Client: The target is an FtsK gamma domain-containing protein from the Telluria group: MNSDEAGIPSDAVGQNTFSDALLAQAMSFVRLLEHAEGGLISSPETVLQIRFGFSLARSLALAKRLERLGCWSIYIDKDGLRQAQVLCP

The starting antibody Fv, with heavy (HC) and light (LC) chains each numbered sequentially, is: VH: QVQLQQSGAEVKKPGESLKISCEASGYSFTSFWIGWVRQMPGKGLEWMGIIYPRDSDTRYSPPFQGQVTITADRSITTAYLEWSSLKASDTAMYYCARLLEILGNLFYDPWGQGTLVTVSS VL: DIQMTQSPDSLAVSLGERATINCESSQTILHPILETDYLAWYQQKPGQPPKLLISWVRLRASGVPDRFSGSGSGTSFTLTISSLQAEDVAVYYCQQGNRKGTTFGQGTRLEIK

Predicted structure:
Amino acid sequence: MNSDEAGIPSDAVGQNTFSDALLAQAMSFVRLLEHAEGGLISSPETVLQIRFGFSLARSLALAKRLERLGCWSIYIDKDGLRQAQVLCP
Amino acid sequence: QVQLQQSGAEVKKPGESLKISCEASGYSFTSFWIGWVRQMPGKGLEWMGIIYPRDSDTRYSPPFQGQVTITADRSITTAYLEWSSLKASDTAMYYCARLLEILGNLFYDPWGQGTLVTVSS
Amino acid sequence: DIQMTQSPDSLAVSLGERATINCESSQTILHPILETDYLAWYQQKPGQPPKLLISWVRLRASGVPDRFSGSGSGTSFTLTISSLQAEDVAVYYCQQGNRKGTTFGQGTRLEIK
């Protein structure tokens, strides 16, 4: 559990490496955002980039990890944009 | 590639009408606001208005309300800025730009190349 | 309308030195969930259209060099160029916006000293 992504540039470590604390923060953020904005979040990778200050690549990796954890489901809409349907209660 | 192609420069006289265009390509035209921005010679940027092409919802900056008309034609993915009667003070560069919207924040990306409008007696 | 006021109106900075441009909004422009603000910065080089540099106070647009950074919160915001290059000569604008409208600062002209 010693993966401290905040202290290491994302380009220097694997983009899939996220601490349990960070994942908990991200899941809490998604719930709060669902409550405020509704259950469909456009451009989830950009929203995570804004929230956490990560690179685009790292934010996309986090978005995919949250999908694997069942927090949301990501699809590409008819306009080619990523949409995230929030699943976590 | 997202592109906004504006119509060419115009030289007009006061009292004439004018409609300039902004043709969008490389993205879903109906999914984003488009804005018009004026830049008078030697001056800064002034937003004029924005339009959502899906339903033509149009919002004007107060100084431009009733002074210009912003429209969109979805069939040719083109937005327009129109004057019914030009004034010499309308001499300016006019930009169109796509507005990205993330969580209620709108910002301009990309911009068209601009259309210079010169109105002189 | 929310008014955006930039300072200074112009500045000259030596190559390789830090440039700092300030922007103040007449009201708070904060997103309470993201805890960051509805603020963007644009660069307009002579004879060119404006180009997005930064959105959401500090998020650099694609292709923007990392010498450009943004900071601030509430009503006070700053664009910083950490090591000025010759190609950075431009007018810089801040902007706030939502569906009710967008407003730009008056611009700050940056030159090489």
């Amino acid at each position: 559990m010693n993966s401290d992504e905040a202290g290491i540039p994302s380009d220097a470590v694997g983009q899939n490496t996220f601490s349990d604390a960070l994942l908990a923060q991200a899941m809490s953020f998604v719930r709060l955002l669902e409550h405020a904005e509704g259950g469909l979040i456009s451009s989830p990778e950009t929203v995570l980039q804004i929230r956490f200050g990560f690179s685009l690549a790292r934010s996309l990796a986090l978005a995919k990890r949250l999908e694997r954890l069942g927090c949301w489901s990501i699809y590409i809409d008819k306009d080619g944009l990523r949409q995230a349907q929030v699943l976590c209660p | 590639q997202v592109q906004l192609q504006q119509s060419g420069a115009e030289v007009k006289k006061p009292g004439e009408s004018l409609k300039i265009s902004c043709e969008a390509s490389g993205y879903s035209f109906t999914s984003f606001w488009i804005g018009w921005v004026r830049q008078m010679p030697g001056k800064g940027l002034e937003w004029m208005g924005i339009i959502y092409p899906r339903d033509s919802d149009t919002r004007y900056s107060p100084p431009f309300q009733g002074q210009v008309t912003i429209t969109a034609d979805r069939s040719i993915t083109t937005a327009y800025l129109e004057w019914s009667s030009l004034k010499a003070s309308d001499t300016a560069m006019y930009y169109c730009a796509r507005l990205l919207e993330i969580l209620g924040n709108l910002f301009y990306d990309p911009w068209g190349q601009g259309t210079l409008v010169t109105v002189s007696s | 309308d929310i008014q955006m006021t930039q300072s200074p109106d112009s500045l000259a900075v030596s190559l390789g030195e830090r440039a700092t441009i300030n922007c103040e909004s007449s009201q708070t422009i904060l997103h309470p969930i993201l805890e960051t603000d509805y603020l963007a910065w644009y660069q307009q080089k002579p004879g060119q259209p404006p180009k997005l540099l930064i959105s959401w106070v500090r998020l650099r647009a694609s292709g923007v060099p990392d010498r450009f950074s943004g900071s601030g919160s509430g009503t006070s915001f700053t664009l910083t160029i950490s090591s000025l290059q010759a190609e950075d000569v431009a007018v810089y604008y801040c902007q706030q916006g939502n569906r009710k409208g967008t407003t730009f600062g008056q611009g700050t002209r940056l030159e090489i000293k």

Consultant: All structures and binding changes here are computed predictions, not measurements.

Client: HC Leu103, in CDR-H3, packs against the target's Leu33, Glu37 and Val47. Is HC Leu103Ile a neutral change for binding?

Consultant: Yes, it is predicted to be neutral, so the baseline stays. Isoleucine keeps Glu37 and Val47 but loses Leu33. Its similar size and hydrophobicity probably make it an adequate substitute.

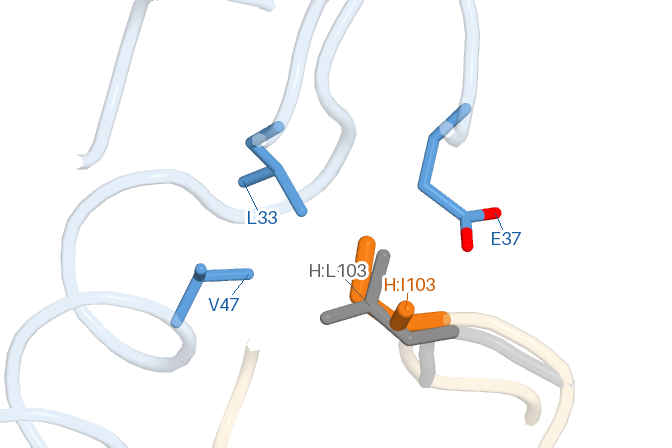
HC Leu103Ile beside target Leu33, Glu37 and Val47, with the old side chain gray, the new one orange and the target's residues blue. Only one of the repeated predictions is pictured each time, with dashes for its possible hydrogen bonds; a bond that most other predictions lack is treated as absent in the text.

Client: HC Ile102 rests on target Thr46, and LC Ile33, in CDR-L1, covers target Phe29, Leu32, Leu33 and Ala36. Is HC Ile102Leu/Leu103Ile with LC Ile33Arg going to bind worse?

Consultant: Yes, worse in the prediction. The antibody shifts, and HC Leu102 adds target Val47 and Ile50, but LC Arg33 meets only His35 and Ala36, while LC Leu34 loses target Ile50. I suspect the charged arginine suits that hydrophobic patch poorly.

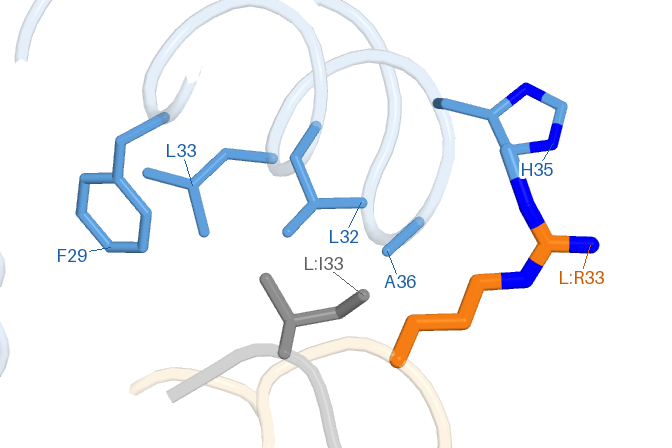
LC Ile33Arg with target Phe29, Leu32, Leu33, His35 and Ala36.

Client: HC Ser28, in CDR-H1, hydrogen-bonds to target Asp79. Does binding get worse or better with HC Ser28Lys/Leu103Ile and LC Ile33Val?

Consultant: Better, the prediction says, and this becomes the baseline. HC Lys28 forms a salt bridge with Asp79, though near the target's like-charged Lys78. LC Val33 keeps the hydrophobic patch except Ala36, and LC Glu35 gains a salt bridge to target Arg51. The new charge pairs may help, but no single mutation can take the credit.

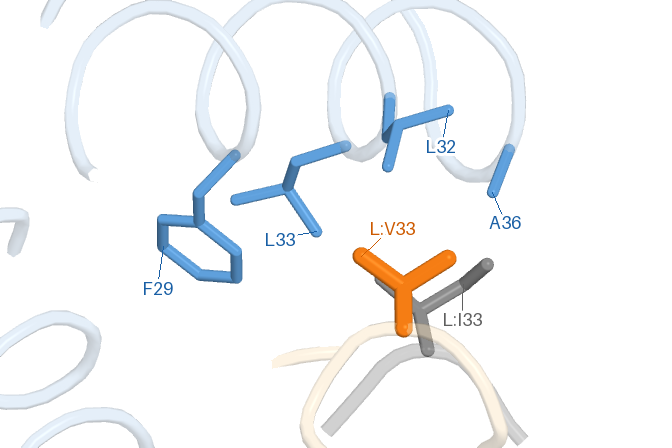
LC Ile33Val with target Phe29, Leu32, Leu33 and Ala36.

Client: Beside that Glu35 bridge, LC Thr36 grazes target Ile50, and LC Trp56, in CDR-L2, packs against it. Is binding preserved with LC Glu35Asn/Thr36Ile/Trp56Asp?

Consultant: No, predicted binding is greatly reduced, and no reliable placement emerges. Asparagine lacks the charge to pair with Arg51, and aspartate is a poor cover for the nonpolar Ile50; either could contribute.

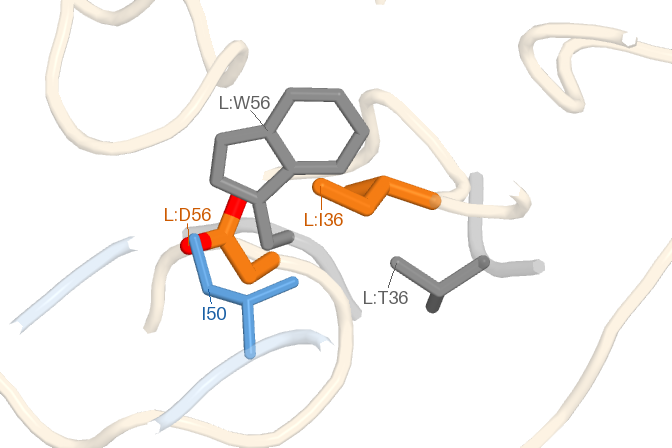
LC Thr36Ile/Trp56Asp, overlaid on the earlier pose, with target Ile50.

Client: HC Leu99, in CDR-H3, has no consistent contact with the target. Does HC Leu99Pro hold on as well as before?

Consultant: Yes, and even better by prediction, making it the new baseline. Proline makes no steady contact either, though LC Glu35 now also packs against target Arg51. The contacts hardly explain the gain; proline may restrain the loop in a useful shape.

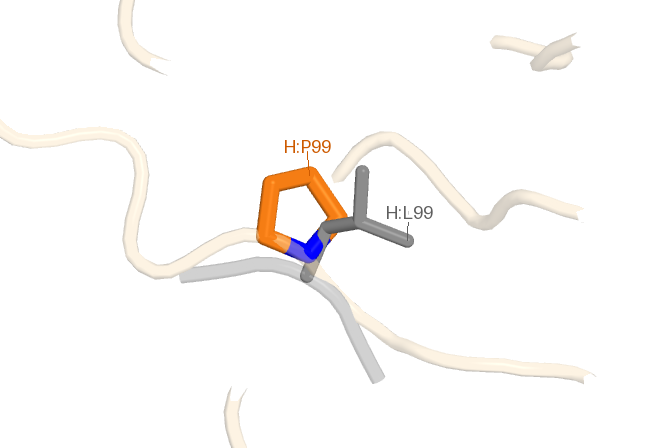
HC Leu99Pro, with no target residue close enough to draw.

Client: HC Lys28 now lies against target Lys78 and Asp79, while LC Thr36 brushes target Ile50. Does HC Lys28Ser with LC Thr36Ser give the target a stronger partner?

Consultant: Yes, a stronger predicted partner, and both mutations carry forward. HC Ser28 hydrogen-bonds to Asp79, including a backbone bond, and HC Ile102 gains target Ser43. LC Ser36 still only brushes Ile50. Removing the repulsion with Lys78 may help, but the two effects cannot be separated.

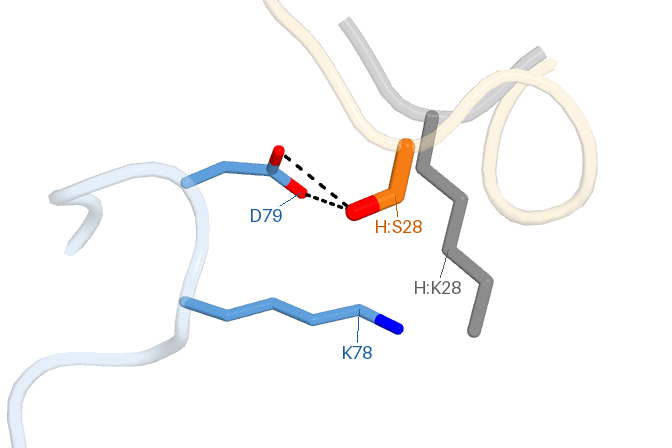
HC Lys28Ser with target Lys78 and Asp79.

Client: LC Val33 sits on the target's hydrophobic patch, LC Ser36 near its Ile50, and LC Leu59, in CDR-L2, against its Gln49. Is LC Val33Ile/Ser36Ile/Leu59Phe neutral?

Consultant: No, it is predicted to be highly detrimental, with no dependable binding arrangement. The starting design accommodates LC Ile33, so added bulk at LC 36 or 59 is the likelier problem.

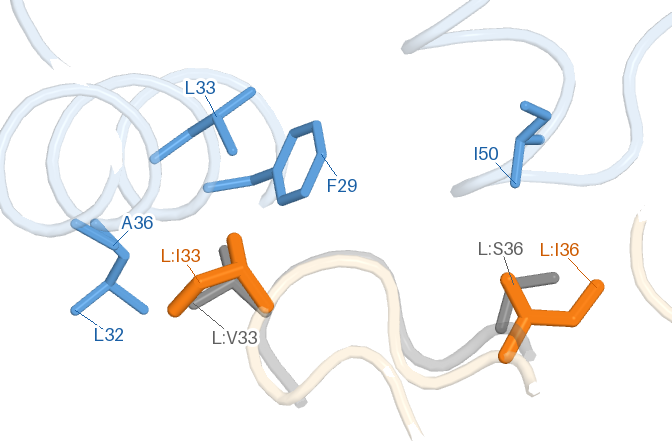
LC Val33Ile/Ser36Ile with target Phe29, Leu32, Leu33, Ala36 and Ile50.

Client: LC His31 hydrogen-bonds to target Glu37, and LC Leu34 packs against target Phe29 and Ile50. Is LC His31Lys/Leu34Glu/Ser36Ile going to bind worse?

Consultant: Yes, far worse in the prediction, which leaves its position uncertain. Burying glutamate between two hydrophobic residues would be costly, although the other mutations may share the blame.

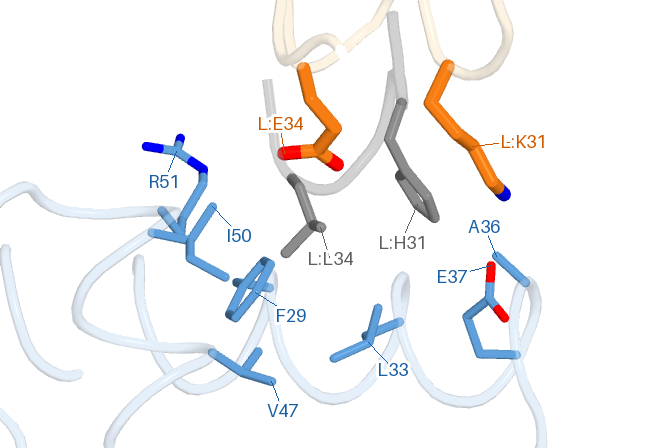
LC Leu34Glu/His31Lys, overlaid on the earlier pose, with target residues including Phe29, Glu37 and Ile50.

Client: HC Ile102 lies on target Ser43 and Thr46. Does binding get worse or better when HC Ile102Thr joins LC Leu34Tyr, at the Phe29 and Ile50 contact?

Consultant: Much worse, according to the prediction. LC Tyr34 adds target Leu33 and Val47, but the antibody shifts. HC Thr102 only skims the surface, and HC Ile103 loses target Leu33 and Glu37. The larger ring may displace CDR-H3 while the smaller threonine weakens its grip.

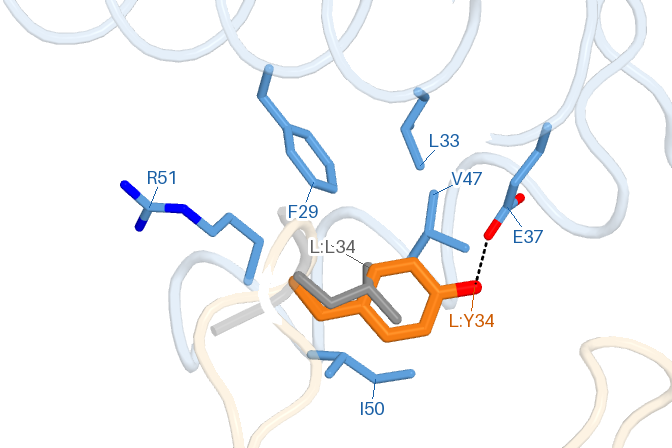
LC Leu34Tyr with target residues including Phe29, Leu33, Val47 and Ile50.

Client: HC Tyr27 grazes target Asp79, HC Phe32 packs against target Leu81, and LC Leu59 meets target Gln49. Is binding preserved with HC Tyr27Ile/Phe32Tyr and LC Leu59Gln?

Consultant: No, predicted binding is reduced. LC Gln59 hydrogen-bonds to Gln49 and reaches Ile50, but HC Tyr32 leaves Leu81, and HC Ser28 loses a hydrogen bond to Asp79. Those CDR-H1 losses apparently outweigh the gains.

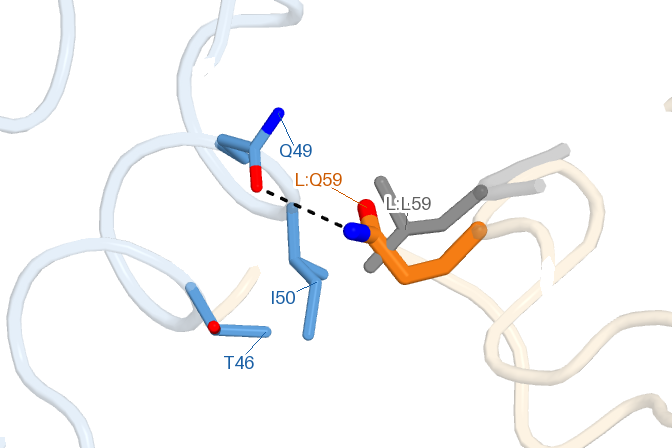
LC Leu59Gln with target Thr46, Gln49 and Ile50.

Client: HC Ile103 contacts target Leu33, Glu37 and Val47, while HC Gly104 has no steady partner. Does HC Ile103Leu/Gly104Asn, with LC Leu59Ile at target Gln49, hold on as well?

Consultant: No, it is expected to hold on less well. HC Leu103 keeps the same partners and LC Ile59 adds Ile50. HC Asn104 edges up to Glu37, which loses its salt bridge with LC Arg99 in CDR-L3. Since leucine and isoleucine perform alike at HC 103 earlier, the other mutations are likelier causes.

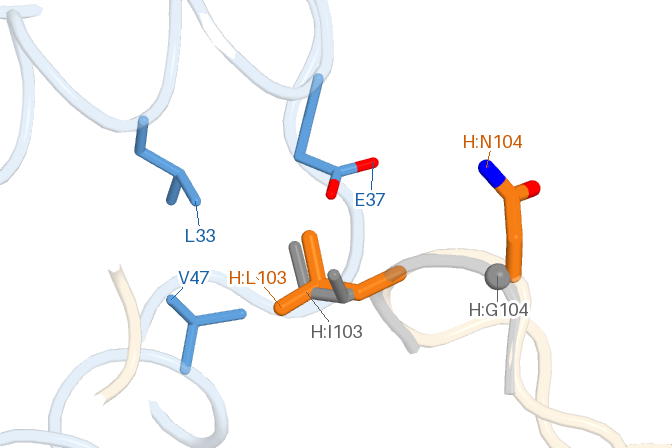
HC Ile103Leu/Gly104Asn with target Leu33, Glu37 and Val47.

Client: LC Val33 covers the target's hydrophobic patch, LC Glu35 pairs with its Arg51, and LC Trp56 packs on its Ile50. Does LC Val33Glu/Glu35Phe/Trp56Ile make a stronger partner?

Consultant: No, a far weaker predicted partner, without a trustworthy pose. It plausibly mismatches the surface twice, putting a charge on the hydrophobic patch and removing one opposite Arg51. It also gives up tryptophan's broad ring.

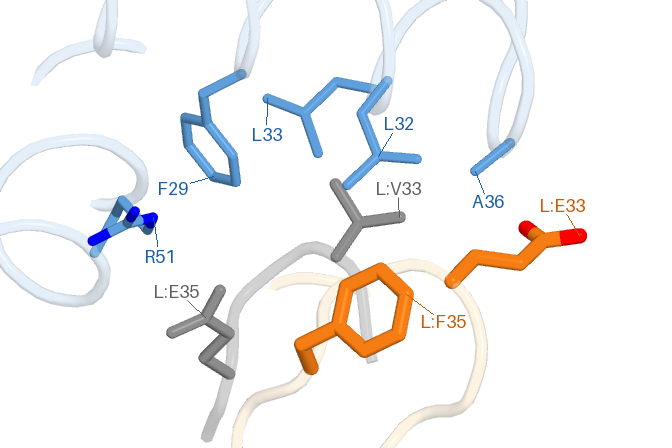
LC Val33Glu/Glu35Phe with target Phe29, Leu32, Leu33, Ala36 and Arg51.

Client: HC Ser28 hydrogen-bonds to target Asp79. Is HC Ser28His neutral?

Consultant: Yes, neutral by prediction, so serine stays. Histidine keeps the hydrogen bonding and packs against Lys78 and Asp79. Target Lys78 gains a hydrogen bond from HC Ser31 but also lies near the positive HC Arg54, so gains and costs may cancel.

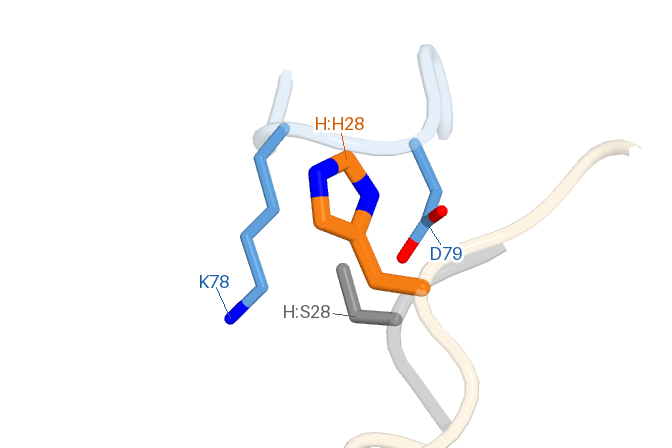
HC Ser28His with target Lys78 and Asp79.

Client: Is HC Ser28Ala with LC Leu34Asp/Ser36Trp going to bind worse? It changes the residues meeting target Asp79, Phe29 and Ile50.

Consultant: Yes, predicted binding is far worse, and the antibody has no convincing placement. As with glutamate, an acid at LC 34 probably clashes with its nonpolar surroundings. Losing the HC 28 hydroxyl and enlarging LC 36 could add to the damage.

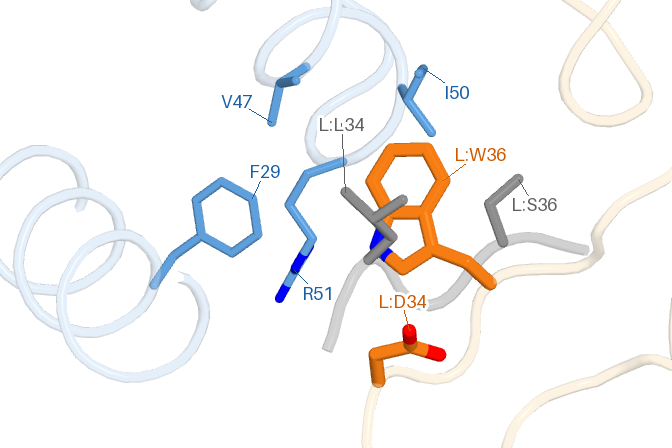
LC Leu34Asp/Ser36Trp, overlaid on the earlier pose, with target Phe29, Val47, Ile50 and Arg51.

Client: HC Ile102 and Ile103 pack against the target from Leu33 across to Thr46, and LC Arg99 pairs with target Glu37. Does binding get worse or better with HC Ile102Glu/Ile103Glu and LC Arg99Ser?

Consultant: Far worse, the prediction suggests, with no credible complex. The likely trouble is replacing hydrophobic packing with negative charge near Glu37 while removing that residue's positive partner.

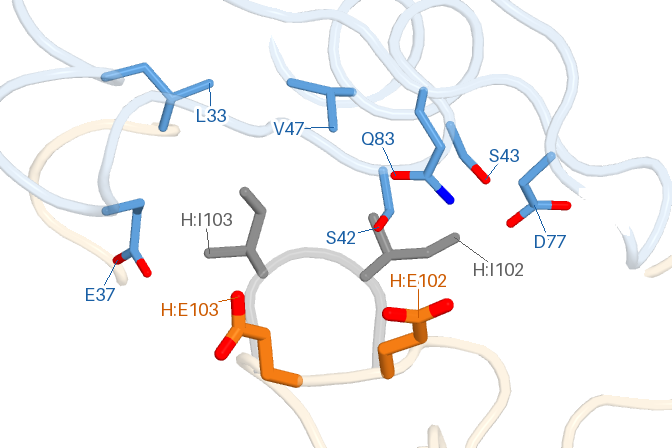
HC Ile102Glu/Ile103Glu, overlaid on the earlier pose, with target residues including Leu33, Glu37, Ser43 and Val47.

Client: LC Pro32, in CDR-L1, makes no lasting target contact. Is binding preserved with LC Pro32Leu?

Consultant: Yes, predicted binding is essentially preserved, and the baseline stands. Leucine also stays clear of the target. The bridge from LC Arg99 to target Glu37 disappears, suggesting that it is not essential.

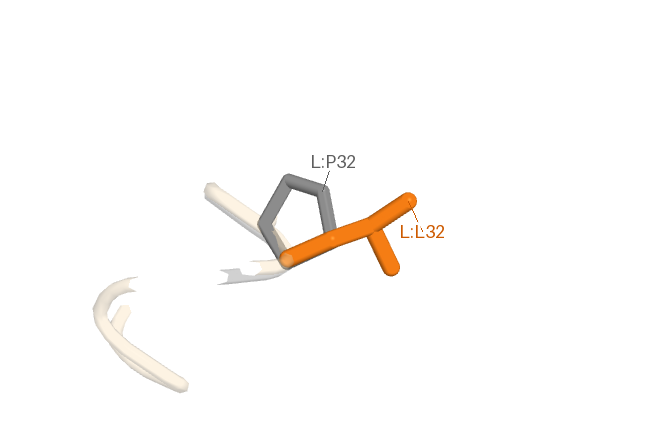
LC Pro32Leu, with no target residue near enough to show.

Client: LC Val33 and Leu34 together cover target Phe29, Leu32, Leu33 and Ile50. Does LC Val33Leu/Leu34Ile hold on as well?

Consultant: No, less well in the prediction. LC Ile34 keeps its partners, but LC Leu33 retains only Leu32 from the patch, despite adding a backbone hydrogen bond to target Arg51. The LC Arg99 bridge also goes. Shape seems to matter here as well as hydrophobicity.

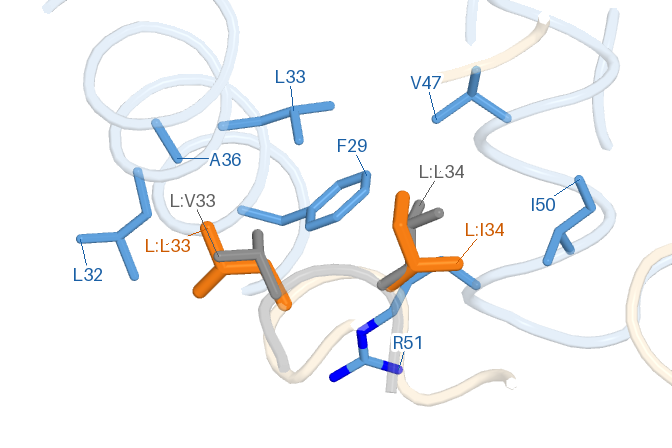
LC Val33Leu/Leu34Ile with target residues including Phe29, Leu32, Leu33, Ile50 and Arg51.

Client: HC Tyr52, in CDR-H2, and HC Tyr108, in CDR-H3, have no steady target contacts. Does HC Tyr52Lys/Tyr108Phe make a stronger partner?

Consultant: No, an equivalent one by prediction, so it is not kept. Neither replacement engages the target, which probably explains it. HC Arg54 comes near target Lys78 without evident cost.

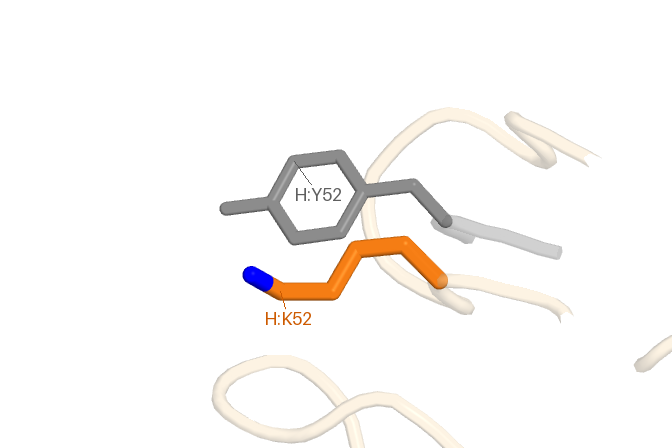
HC Tyr52Lys, with no target residue within drawing range.

Client: Which candidate is best overall?

Consultant: The baseline carrying HC Leu99Pro/Leu103Ile and LC Ile33Val/Thr36Ser, with HC 28 back at serine. It has a confidently modelled interface and far better predicted binding than the start. Its sequence is: VH: QVQLQQSGAEVKKPGESLKISCEASGYSFTSFWIGWVRQMPGKGLEWMGIIYPRDSDTRYSPPFQGQVTITADRSITTAYLEWSSLKASDTAMYYCARPLEIIGNLFYDPWGQGTLVTVSS VL: DIQMTQSPDSLAVSLGERATINCESSQTILHPVLESDYLAWYQQKPGQPPKLLISWVRLRASGVPDRFSGSGSGTSFTLTISSLQAEDVAVYYCQQGNRKGTTFGQGTRLEIK

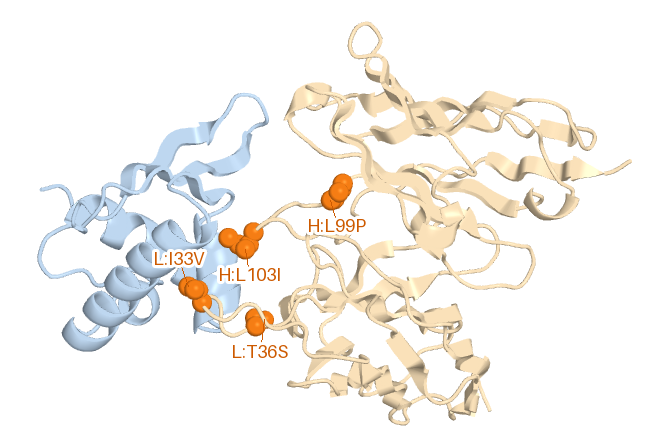
The final complex, with the target pale blue, the binder pale orange and side chains that differ from the start as orange spheres.

Client: What does this target want from a binder?

Consultant: The predictions favor well-fitted hydrophobic side chains on its helices. LC Val33 and Leu34 cover target Phe29, Leu32, Leu33 and Ile50, while LC Trp56 and Leu59 meet Ile50 and Gln49. HC Ile102 rests on Ser43 and Thr46, and isoleucine or leucine at HC 103 meets Leu33, Glu37 and Val47. HC Phe32 covers Leu81, and proline at HC 99 seems to help indirectly.

They also favor complementary polar partners: an acid at LC 35 for target Arg51, LC His31 and less critically LC Arg99 for Glu37, and a hydrogen-bonding serine or histidine at HC 28 for Asp79.

They disfavor charges at LC 33, 34 and 56 or HC 102 and 103, and extra bulk at LC 34 or 36. Those warnings come from combined mutations, so the pattern is firmer than the blame on any single residue.